Nanobody mutations against a Patulibacter DUF1918 domain-containing protein

The target, a DUF1918 domain-containing protein from Patulibacter, or possibly one domain of it: MTETISSFEQARPGDWLESPVAGGGPPRRGLILEVRGGPGHRRFLVRWDEEHEAIHYPEPHERLRRE

The starting nanobody, numbered sequentially along its chain: QVQLVESGGGLVQAGGSLRLSCAVSGRTFRTIAMGWFRQAPGKEREFVATIYVKSGRPLYADSVKGRFTISRDTAKNMVFLQMNSLKIEDTALYYCAVLDRSSRYNPFRSNYYGYWGQGTQVTVSS

Here is the predicted structure of the unmutated complex.
């Protein structure tokens, strides 16, 4: 069972970030590897695939999922 | 077929250090990461650290970041956990584990790790 986490302030390593894609297909998912920044300034190191990691600033329409 | 044997546990005073070792024998189809989990009595097994075998990138639980260091000896197929500045709350049975799942794995979650050792006890006293 996974749960939706209501706030990016509650993010932790191991959470999945779901990001909508243009065209309405399934959202892409990235694994949060690190949570960076202080309150109100969160950004995440996200692994989108085996070879793609990037610093990502969360956007309002993205969701956090926790296993 | 695949066996993991931990060693290096023991009793240590708070503020002290220990180094855990894990020898891995046999082979899996695809090893993604090798890591450490721990379990205190009455608690669920929790993630401590893992290291990706391809890139060498370590990942740490927030509770141990800055105090613990994971490393690997690829020639000997061993993984290590250097534990410094130990606290009483680090007391637990420490398990070595191997992640050999394909895509969409979550290295922070124990259910993705397919091979486990028997554990080595770490006890931190005041």
């Amino acid at each position: 069972m996974t749960e939706t986490i209501s706030s990016f302030e509650q993010a932790r390593p191991g959470d999945w970030l779901e990001s909508p894609v243009a065209g309405g297909g399934p959202p892409r998912r990235g694994l949060i590897l690190e949570v960076r920044g202080g309150p109100g300034h969160r950004r995440f190191l996200v692994r989108w695939d085996e070879e793609h990691e990037a610093i990502h600033y969360p956007e309002p329409h993205e969701r956090l999922r926790r296993e | 077929q695949v066996q993991l044997v931990e060693s290096g546990g023991g009793l240590v005073q708070a503020g002290g250090s220990l180094r855990l070792s894990c020898a891995v024998s046999g082979r899996t189809f695809r090893t993604i990461a090798m890591g450490w989990f721990r379990q205190a009595p009455g608690k669920e097994r929790e993630f401590v650290a893992t290291i990706y075998v391809k890139s060498g990138r370590p990942l740490y639980a927030d509770s141990v970041k800055g105090r613990f260091t994971i490393s690997r000896d690829t020639a000997k197929n061993m993984v290590f956990l250097q534990m410094n500045s130990l606290k009483i709350e680090d007391t637990a049975l420490y398990y070595c584990a191997v992640l050999d799942r394909s895509s969409r794995y979550n290295p922070f979650r124990s259910n993705y790790y397919g091979y486990w050792g028997q554990g080595t006890q770490v006890t931190v006293s005041s």

All structures and effects on binding described here were predicted by computer, and none was measured.

Round 1. With leucine in place of Phe108, in the binder's CDR3 loop, computed binding went down sharply. The phenylalanine had rested against the target's Pro13, Gly14, Leu31 and Leu33, a largely nonpolar patch, and the variant could not be placed reliably. Leucine is also hydrophobic, so the patch probably needed the breadth or flatness of the ring.

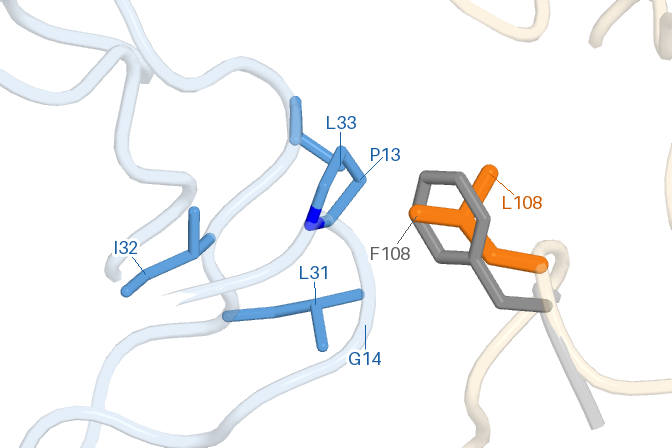
Leucine in place of Phe108 near target Pro13, Gly14, Leu31 and Leu33, with the old side chain gray, the new one orange and the target's residues blue. These views use one predicted model apiece and draw its polar contacts as dashes; the text counts only contacts that most of the models share.

Round 2. Proline in place of Asn106 and tyrosine in place of Phe108, both in CDR3, sent computed binding far down. Asn106 had hydrogen-bonded to the target's Glu67 and Gly14 backbone while lying against Leu31. Proline cannot donate such bonds, and tyrosine adds a polar hydroxyl to the ring. No dependable complex emerged, and either mutation could have been responsible.

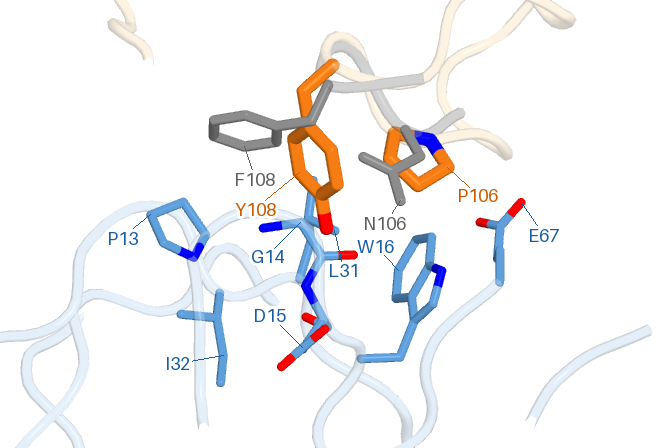
Pro106 and Tyr108 laid onto the earlier design's pose, near target Pro13, Gly14, Leu31 and Glu67.

Round 3. Serine in place of Asn106, together with asparagine in place of Phe108, also made computed binding go down steeply. The binder's position became uncertain. Serine may have been too short to link the target's Gly14 and Glu67, and asparagine offered little to the nonpolar patch, but the effects could not be separated.

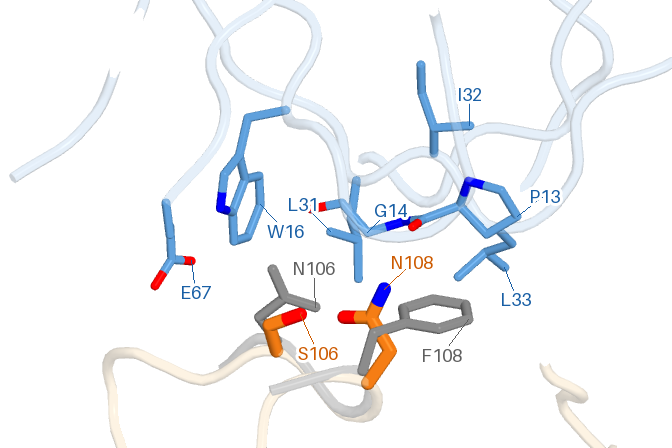
Ser106 and Asn108 laid onto the earlier design's pose, near target Gly14, Leu31, Leu33 and Glu67.

Round 4. Alanine in place of Asn106 and tryptophan in place of Phe108 brought a large fall in computed binding. Alanine removed the hydrogen-bonding amide, while tryptophan kept an aromatic surface but enlarged it. With no trustworthy model of the complex, it remained unclear whether lost bonds, excess bulk or both were at fault.

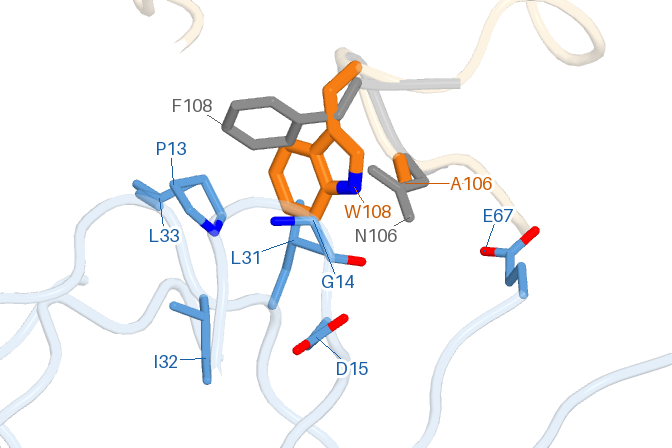
Ala106 and Trp108 laid onto the earlier design's pose, near target Gly14, Leu31, Leu33 and Glu67.

Round 5. Computed binding went down heavily with isoleucine in place of Phe108. As with leucine, the ring's packing on the target gave way to an uncertain arrangement, suggesting that a branched aliphatic side chain could not cover the same surface.

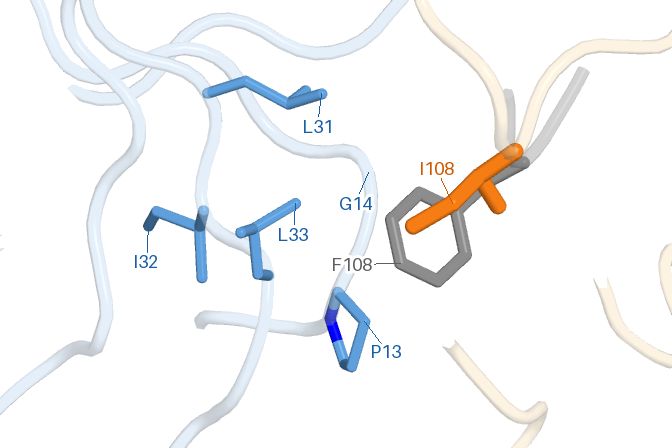
Isoleucine in place of Phe108, near target Pro13, Gly14, Leu31 and Leu33.

Round 6. Tryptophan in place of Tyr112, further along CDR3, took computed binding down. The tyrosine had both leaned on and hydrogen-bonded to Glu67, the last residue of the target sequence, whereas tryptophan only grazed it. The indole presumably could not present its donor where the tyrosine hydroxyl had been.

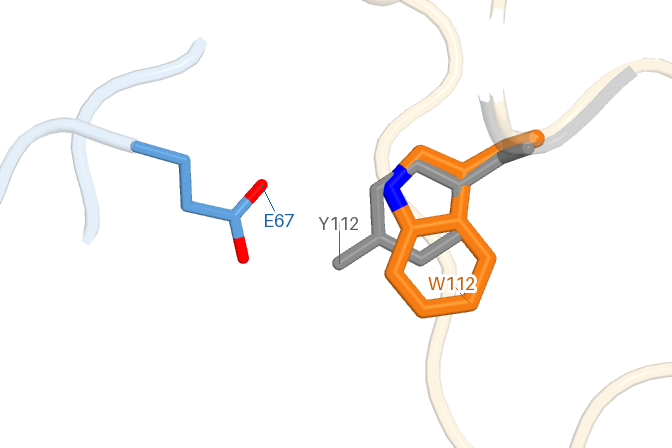
Tryptophan in place of Tyr112, beside target Glu67.

Round 7. With phenylalanine in place of Tyr52, in CDR2, computed binding went up. Removing the hydroxyl ended a hydrogen bond to Arg47, on a target strand, but the ring stayed against that arginine and also met Leu33. The binder's Lys54 gained packing and a salt bridge with target Glu50, and its Arg57 reached target Leu45, while its Asn106 lost touch with target Leu31 and Glu67. The added contacts around CDR2 may have outweighed the losses. This variant became the running best.

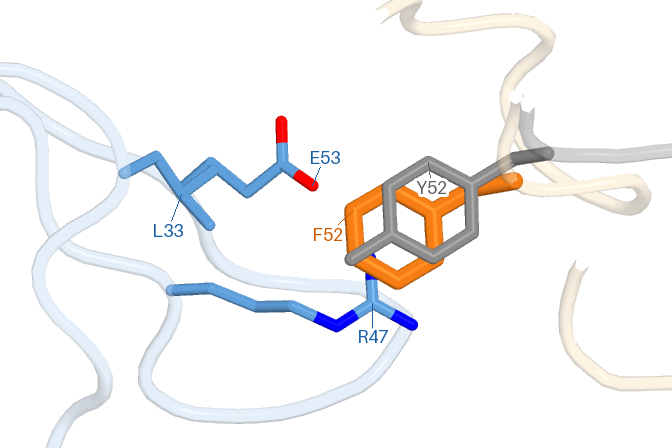
Phenylalanine in place of Tyr52, near target Leu33, Arg47 and Glu53.

Round 8. Tyrosine in place of Phe108, now with no accompanying mutation, drove computed binding far down from the running best. The ring still lay on the target's Pro13 and Gly14, but packing on Leu33 was exchanged for a hydrogen bond to that residue's backbone. The new bond apparently did not repay the lost nonpolar contact and the cost of taking a hydroxyl out of water.

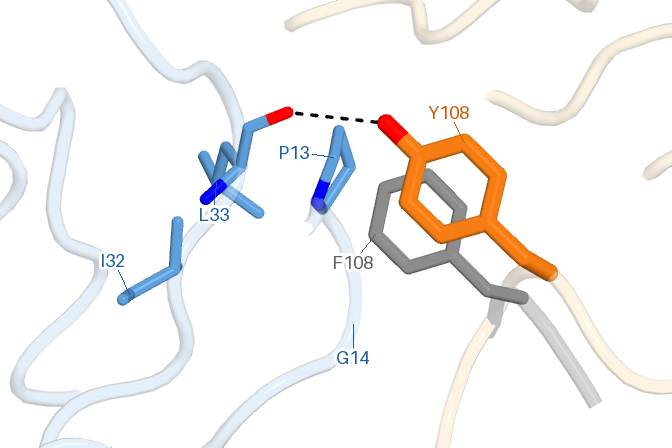
Tyrosine in place of Phe108, near target Pro13, Gly14, Ile32 and Leu33.

Round 9. Methionine in place of Arg30, in CDR1, left computed binding about level. Neither side chain kept a lasting contact with the target, which probably explains why removing the charge mattered little. The running best retained its arginine.

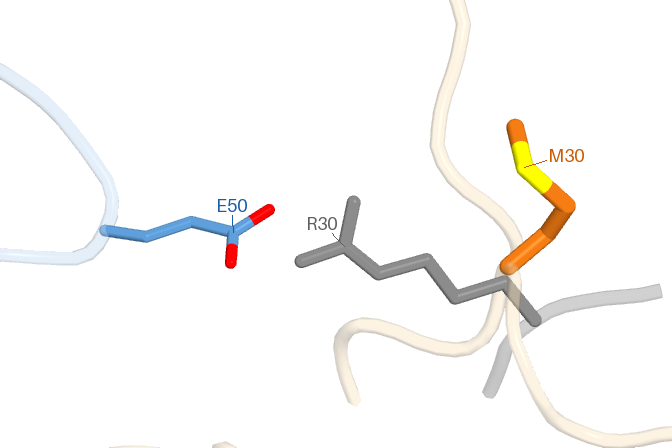
Methionine in place of Arg30, shown with target Glu50.

Round 10. Computed binding hardly moved with arginine in place of Tyr112. A salt bridge to target Glu67 replaced the tyrosine's hydrogen bond and packing, but the binder's Arg109 lost its own salt bridge and packing with that glutamate. One arginine seems simply to have taken over from another, and the mutation was not carried forward.

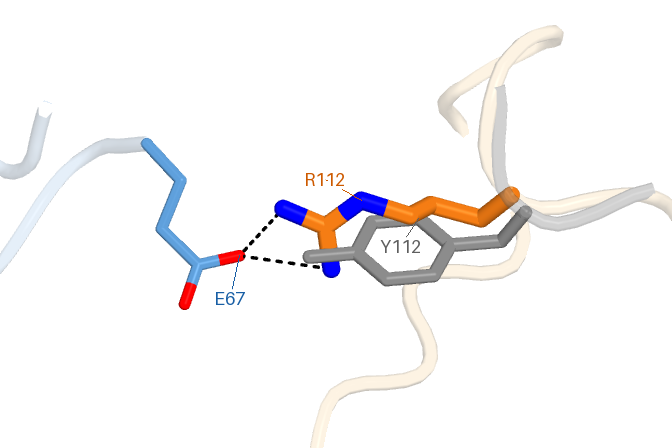
Arginine in place of Tyr112, beside target Glu67.

Round 11. Histidine in place of Phe108 made computed binding go down a long way. Where phenylalanine had covered the target's Pro13, Gly14 and Leu33, the variant found no well-defined fit. Histidine is flat and aromatic, but it was probably too small and polar for this patch.

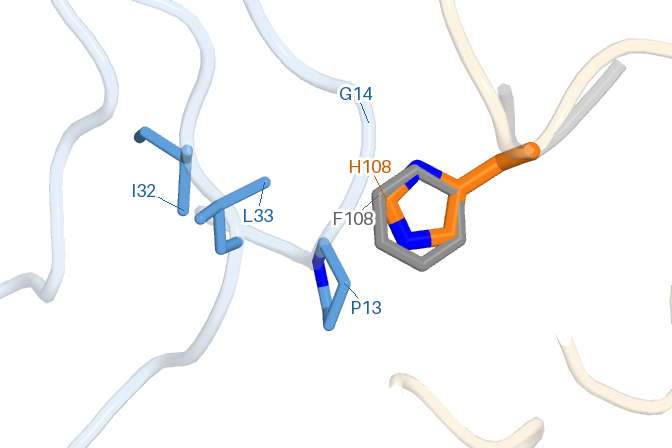
Histidine in place of Phe108, near target Pro13, Gly14, Ile32 and Leu33.

Round 12. Asparagine in place of Lys54, in CDR2, and glycine in place of Phe108 pulled computed binding sharply down. The lysine had formed salt bridges with Glu50 and Glu51 in a target loop, which a neutral amide cannot reproduce, and glycine removed the ring altogether. The complex could no longer be modelled with assurance. Given how other replacements of Phe108 had fared, this said little about the lysine itself.

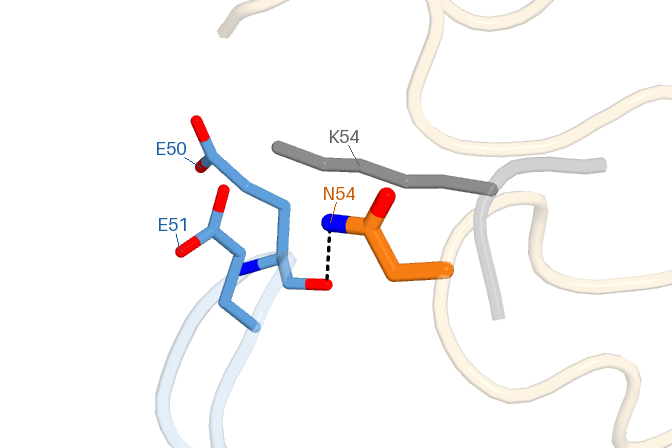
Asparagine in place of Lys54, near target Glu50 and Glu51.

Round 13. With proline in place of Phe108, computed binding again went down steeply. No reliable placement was found. Proline's small ring probably could not span the target surface from Pro13 to Leu33, and its constrained backbone may also have disturbed CDR3.

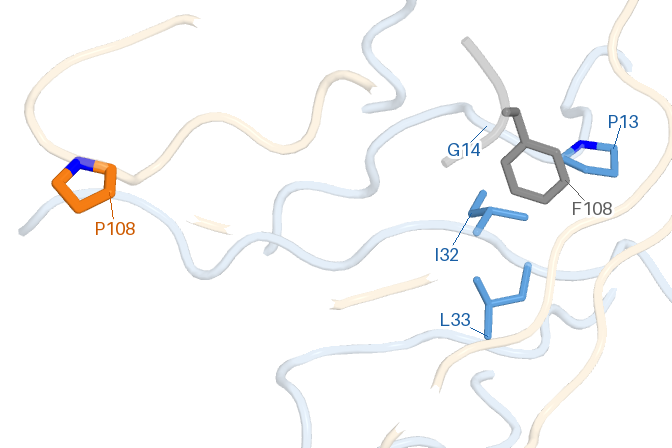
Pro108 laid onto the earlier design's pose, near target Pro13, Gly14, Ile32 and Leu33.

Round 14. Isoleucine in place of Phe108, this time alongside Phe52, caused a large drop in computed binding. Isoleucine stayed against the target's Gly14 but reached neither Pro13 nor Leu33, and the neighboring binder residue Arg109 lost its packing and salt bridge with target Glu67. This suggested that the ring both covered the patch and helped position the loop.

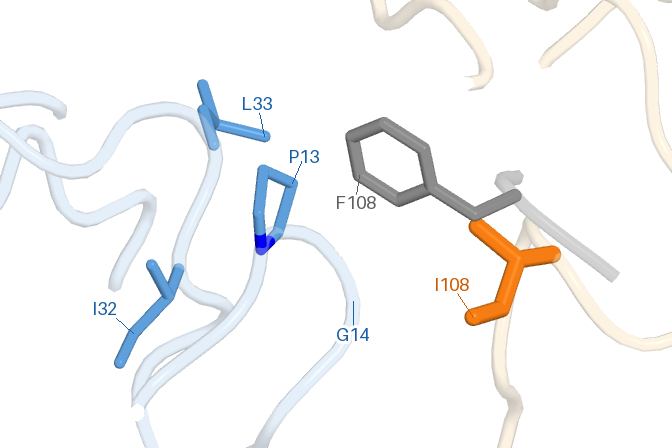
Isoleucine in place of Phe108, near target Pro13, Gly14, Ile32 and Leu33.

Round 15. Proline in place of the binder's Thr31, in CDR1, and tyrosine in place of Phe52 moved computed binding down. Binder position 31 had no persistent target contact before or after. Tyr52 regained its hydrogen bond to target Arg47 but gave up the ring's packing there and on Leu33. The binder's Lys54 parted from target Glu50 and its Arg57 from target Leu45, although Asn106 recovered target Glu67 and Phe108 met target Leu31. This largely reversed round 7, though an effect of the proline could not be excluded.

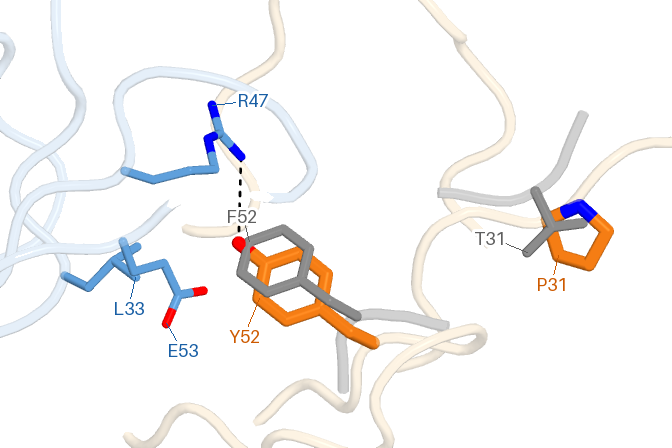
Tyrosine in place of Phe52 and proline in place of Thr31, with target Leu33, Arg47 and Glu53.

Round 16. Tyrosine in place of Phe52, paired with leucine in place of Tyr105 in CDR3, moved computed binding up. Tyr52 lay against target Arg47 without reaching Leu33. Tyr105 had only brushed the target's Trp16 and Arg47, and leucine made no lasting contact. Nearby, however, the binder's Ser103 gained a backbone hydrogen bond to target Arg47 and packing on Glu50, Asn106 regained its bond to target Glu67, and Arg104 no longer sat near the like charge of target Arg29. The smaller side chain at 105 may have let CDR3 settle more favorably. This became the running best, with position 52 back to its original tyrosine.

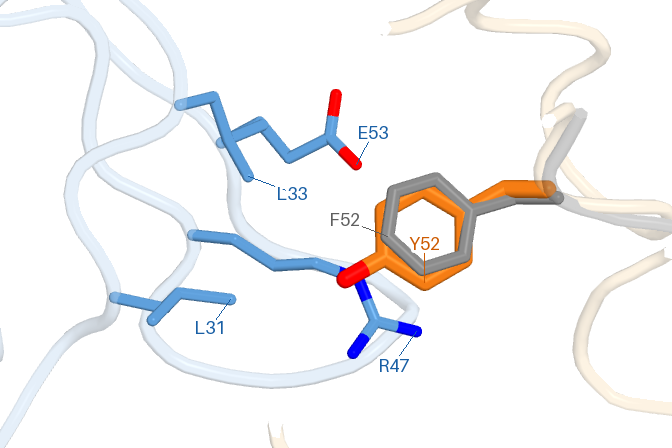
Tyrosine in place of Phe52, near target Leu31, Leu33, Arg47 and Glu53.

Round 17. Serine in place of Asn106, tested alone, sent computed binding far down. The asparagine had rested on the target's Trp16 and hydrogen-bonded to its Gly14 backbone and Glu67. Serine made only glancing contact with these, and the binder's Phe108 slipped off target Leu31. The amide's reach and its ability to bond in more than one direction were the likely losses.

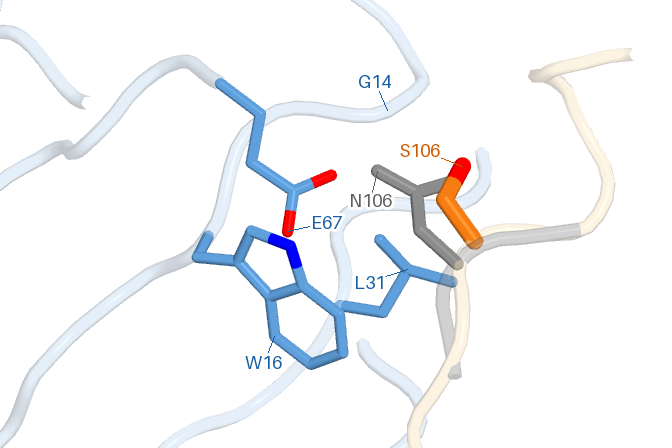
Serine in place of Asn106, near target Gly14, Trp16, Leu31 and Glu67.

Round 18. Computed binding went down greatly with tyrosine in place of Arg57, in CDR2, and phenylalanine in place of Tyr112. Arg57 had lain against the target's Leu45 and Glu53 and formed a salt bridge with the latter, despite the nearby positive charge of target Arg36. Tyr112 had hydrogen-bonded to target Glu67. Each mutation removed a group suited to pairing with a carboxylate, and the binder's placement became doubtful.

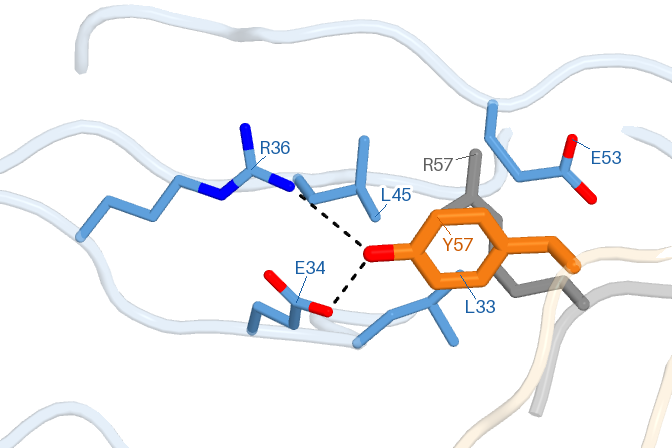
Tyrosine in place of Arg57, near target Leu33, Glu34, Arg36, Leu45 and Glu53.

Round 19. Tyrosine in place of Arg57, by itself, was enough to take computed binding far down. The ring contacted the target's Leu33, Leu45 and Glu53 and hydrogen-bonded to Glu34, while the binder's Ser55 bonded to target Glu53. Yet the salt bridge was gone, as were the bonds from binder Ser103 to target Arg47 and from binder Asn106 to target Glu67. Binder Arg104 also returned to the vicinity of target Arg29. The new contacts apparently could not replace the charge pair and the fit of CDR3.

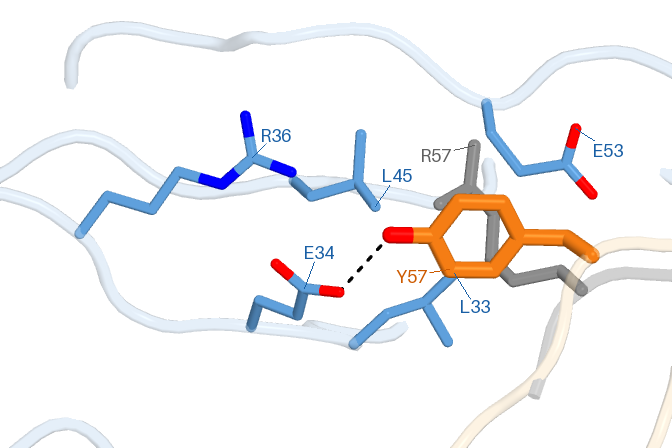
Tyrosine in place of Arg57, near target Leu33, Glu34, Arg36, Leu45 and Glu53.

The best design overall was that of round 16: QVQLVESGGGLVQAGGSLRLSCAVSGRTFRTIAMGWFRQAPGKEREFVATIYVKSGRPLYADSVKGRFTISRDTAKNMVFLQMNSLKIEDTALYYCAVLDRSSRLNPFRSNYYGYWGQGTQVTVSS

It differed from the starting nanobody only by leucine in place of Tyr105, so that mutation accounted for its far higher computed binding, apparently by indirect means. Its interface was predicted with confidence and included a salt bridge from binder Arg30 to target Glu50.

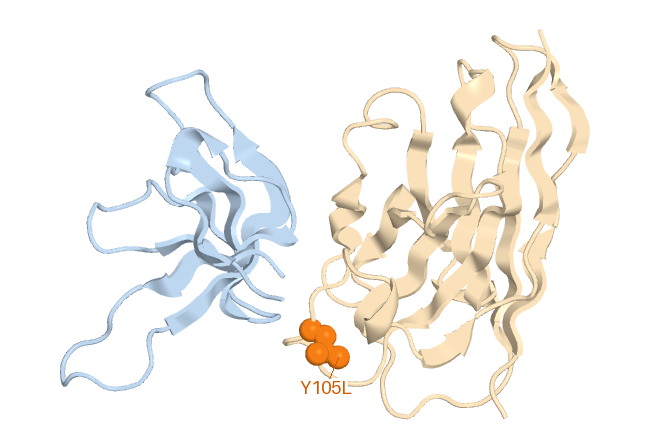
The whole final complex, with the target pale blue, the binder pale orange and the side chain that differs from the start as orange spheres.

Against this target, the predictions favored phenylalanine at binder position 108, covering the target's Pro13, Gly14, Leu31 and Leu33, with binder Pro107 and Leu59 also meeting those leucines. They favored asparagine at 106 to link the target's Gly14 backbone and Glu67, and arginine at 57 to pair with target Glu53. Position 52 suited an aromatic ring against target Arg47. Position 112 suited a donor able to reach target Glu67, with arginine no better than tyrosine, perhaps because binder Arg109 already supplied a charge. Lys54 complemented the target's Glu50 and Glu51, though it was never tested alone. At 105, leucine was preferred to tyrosine despite having no steady contact of its own. The changes to avoid, by these predictions, were aliphatic or more polar replacements for Phe108, serine at 106, tryptophan at 112 and tyrosine in place of the positively charged Arg57.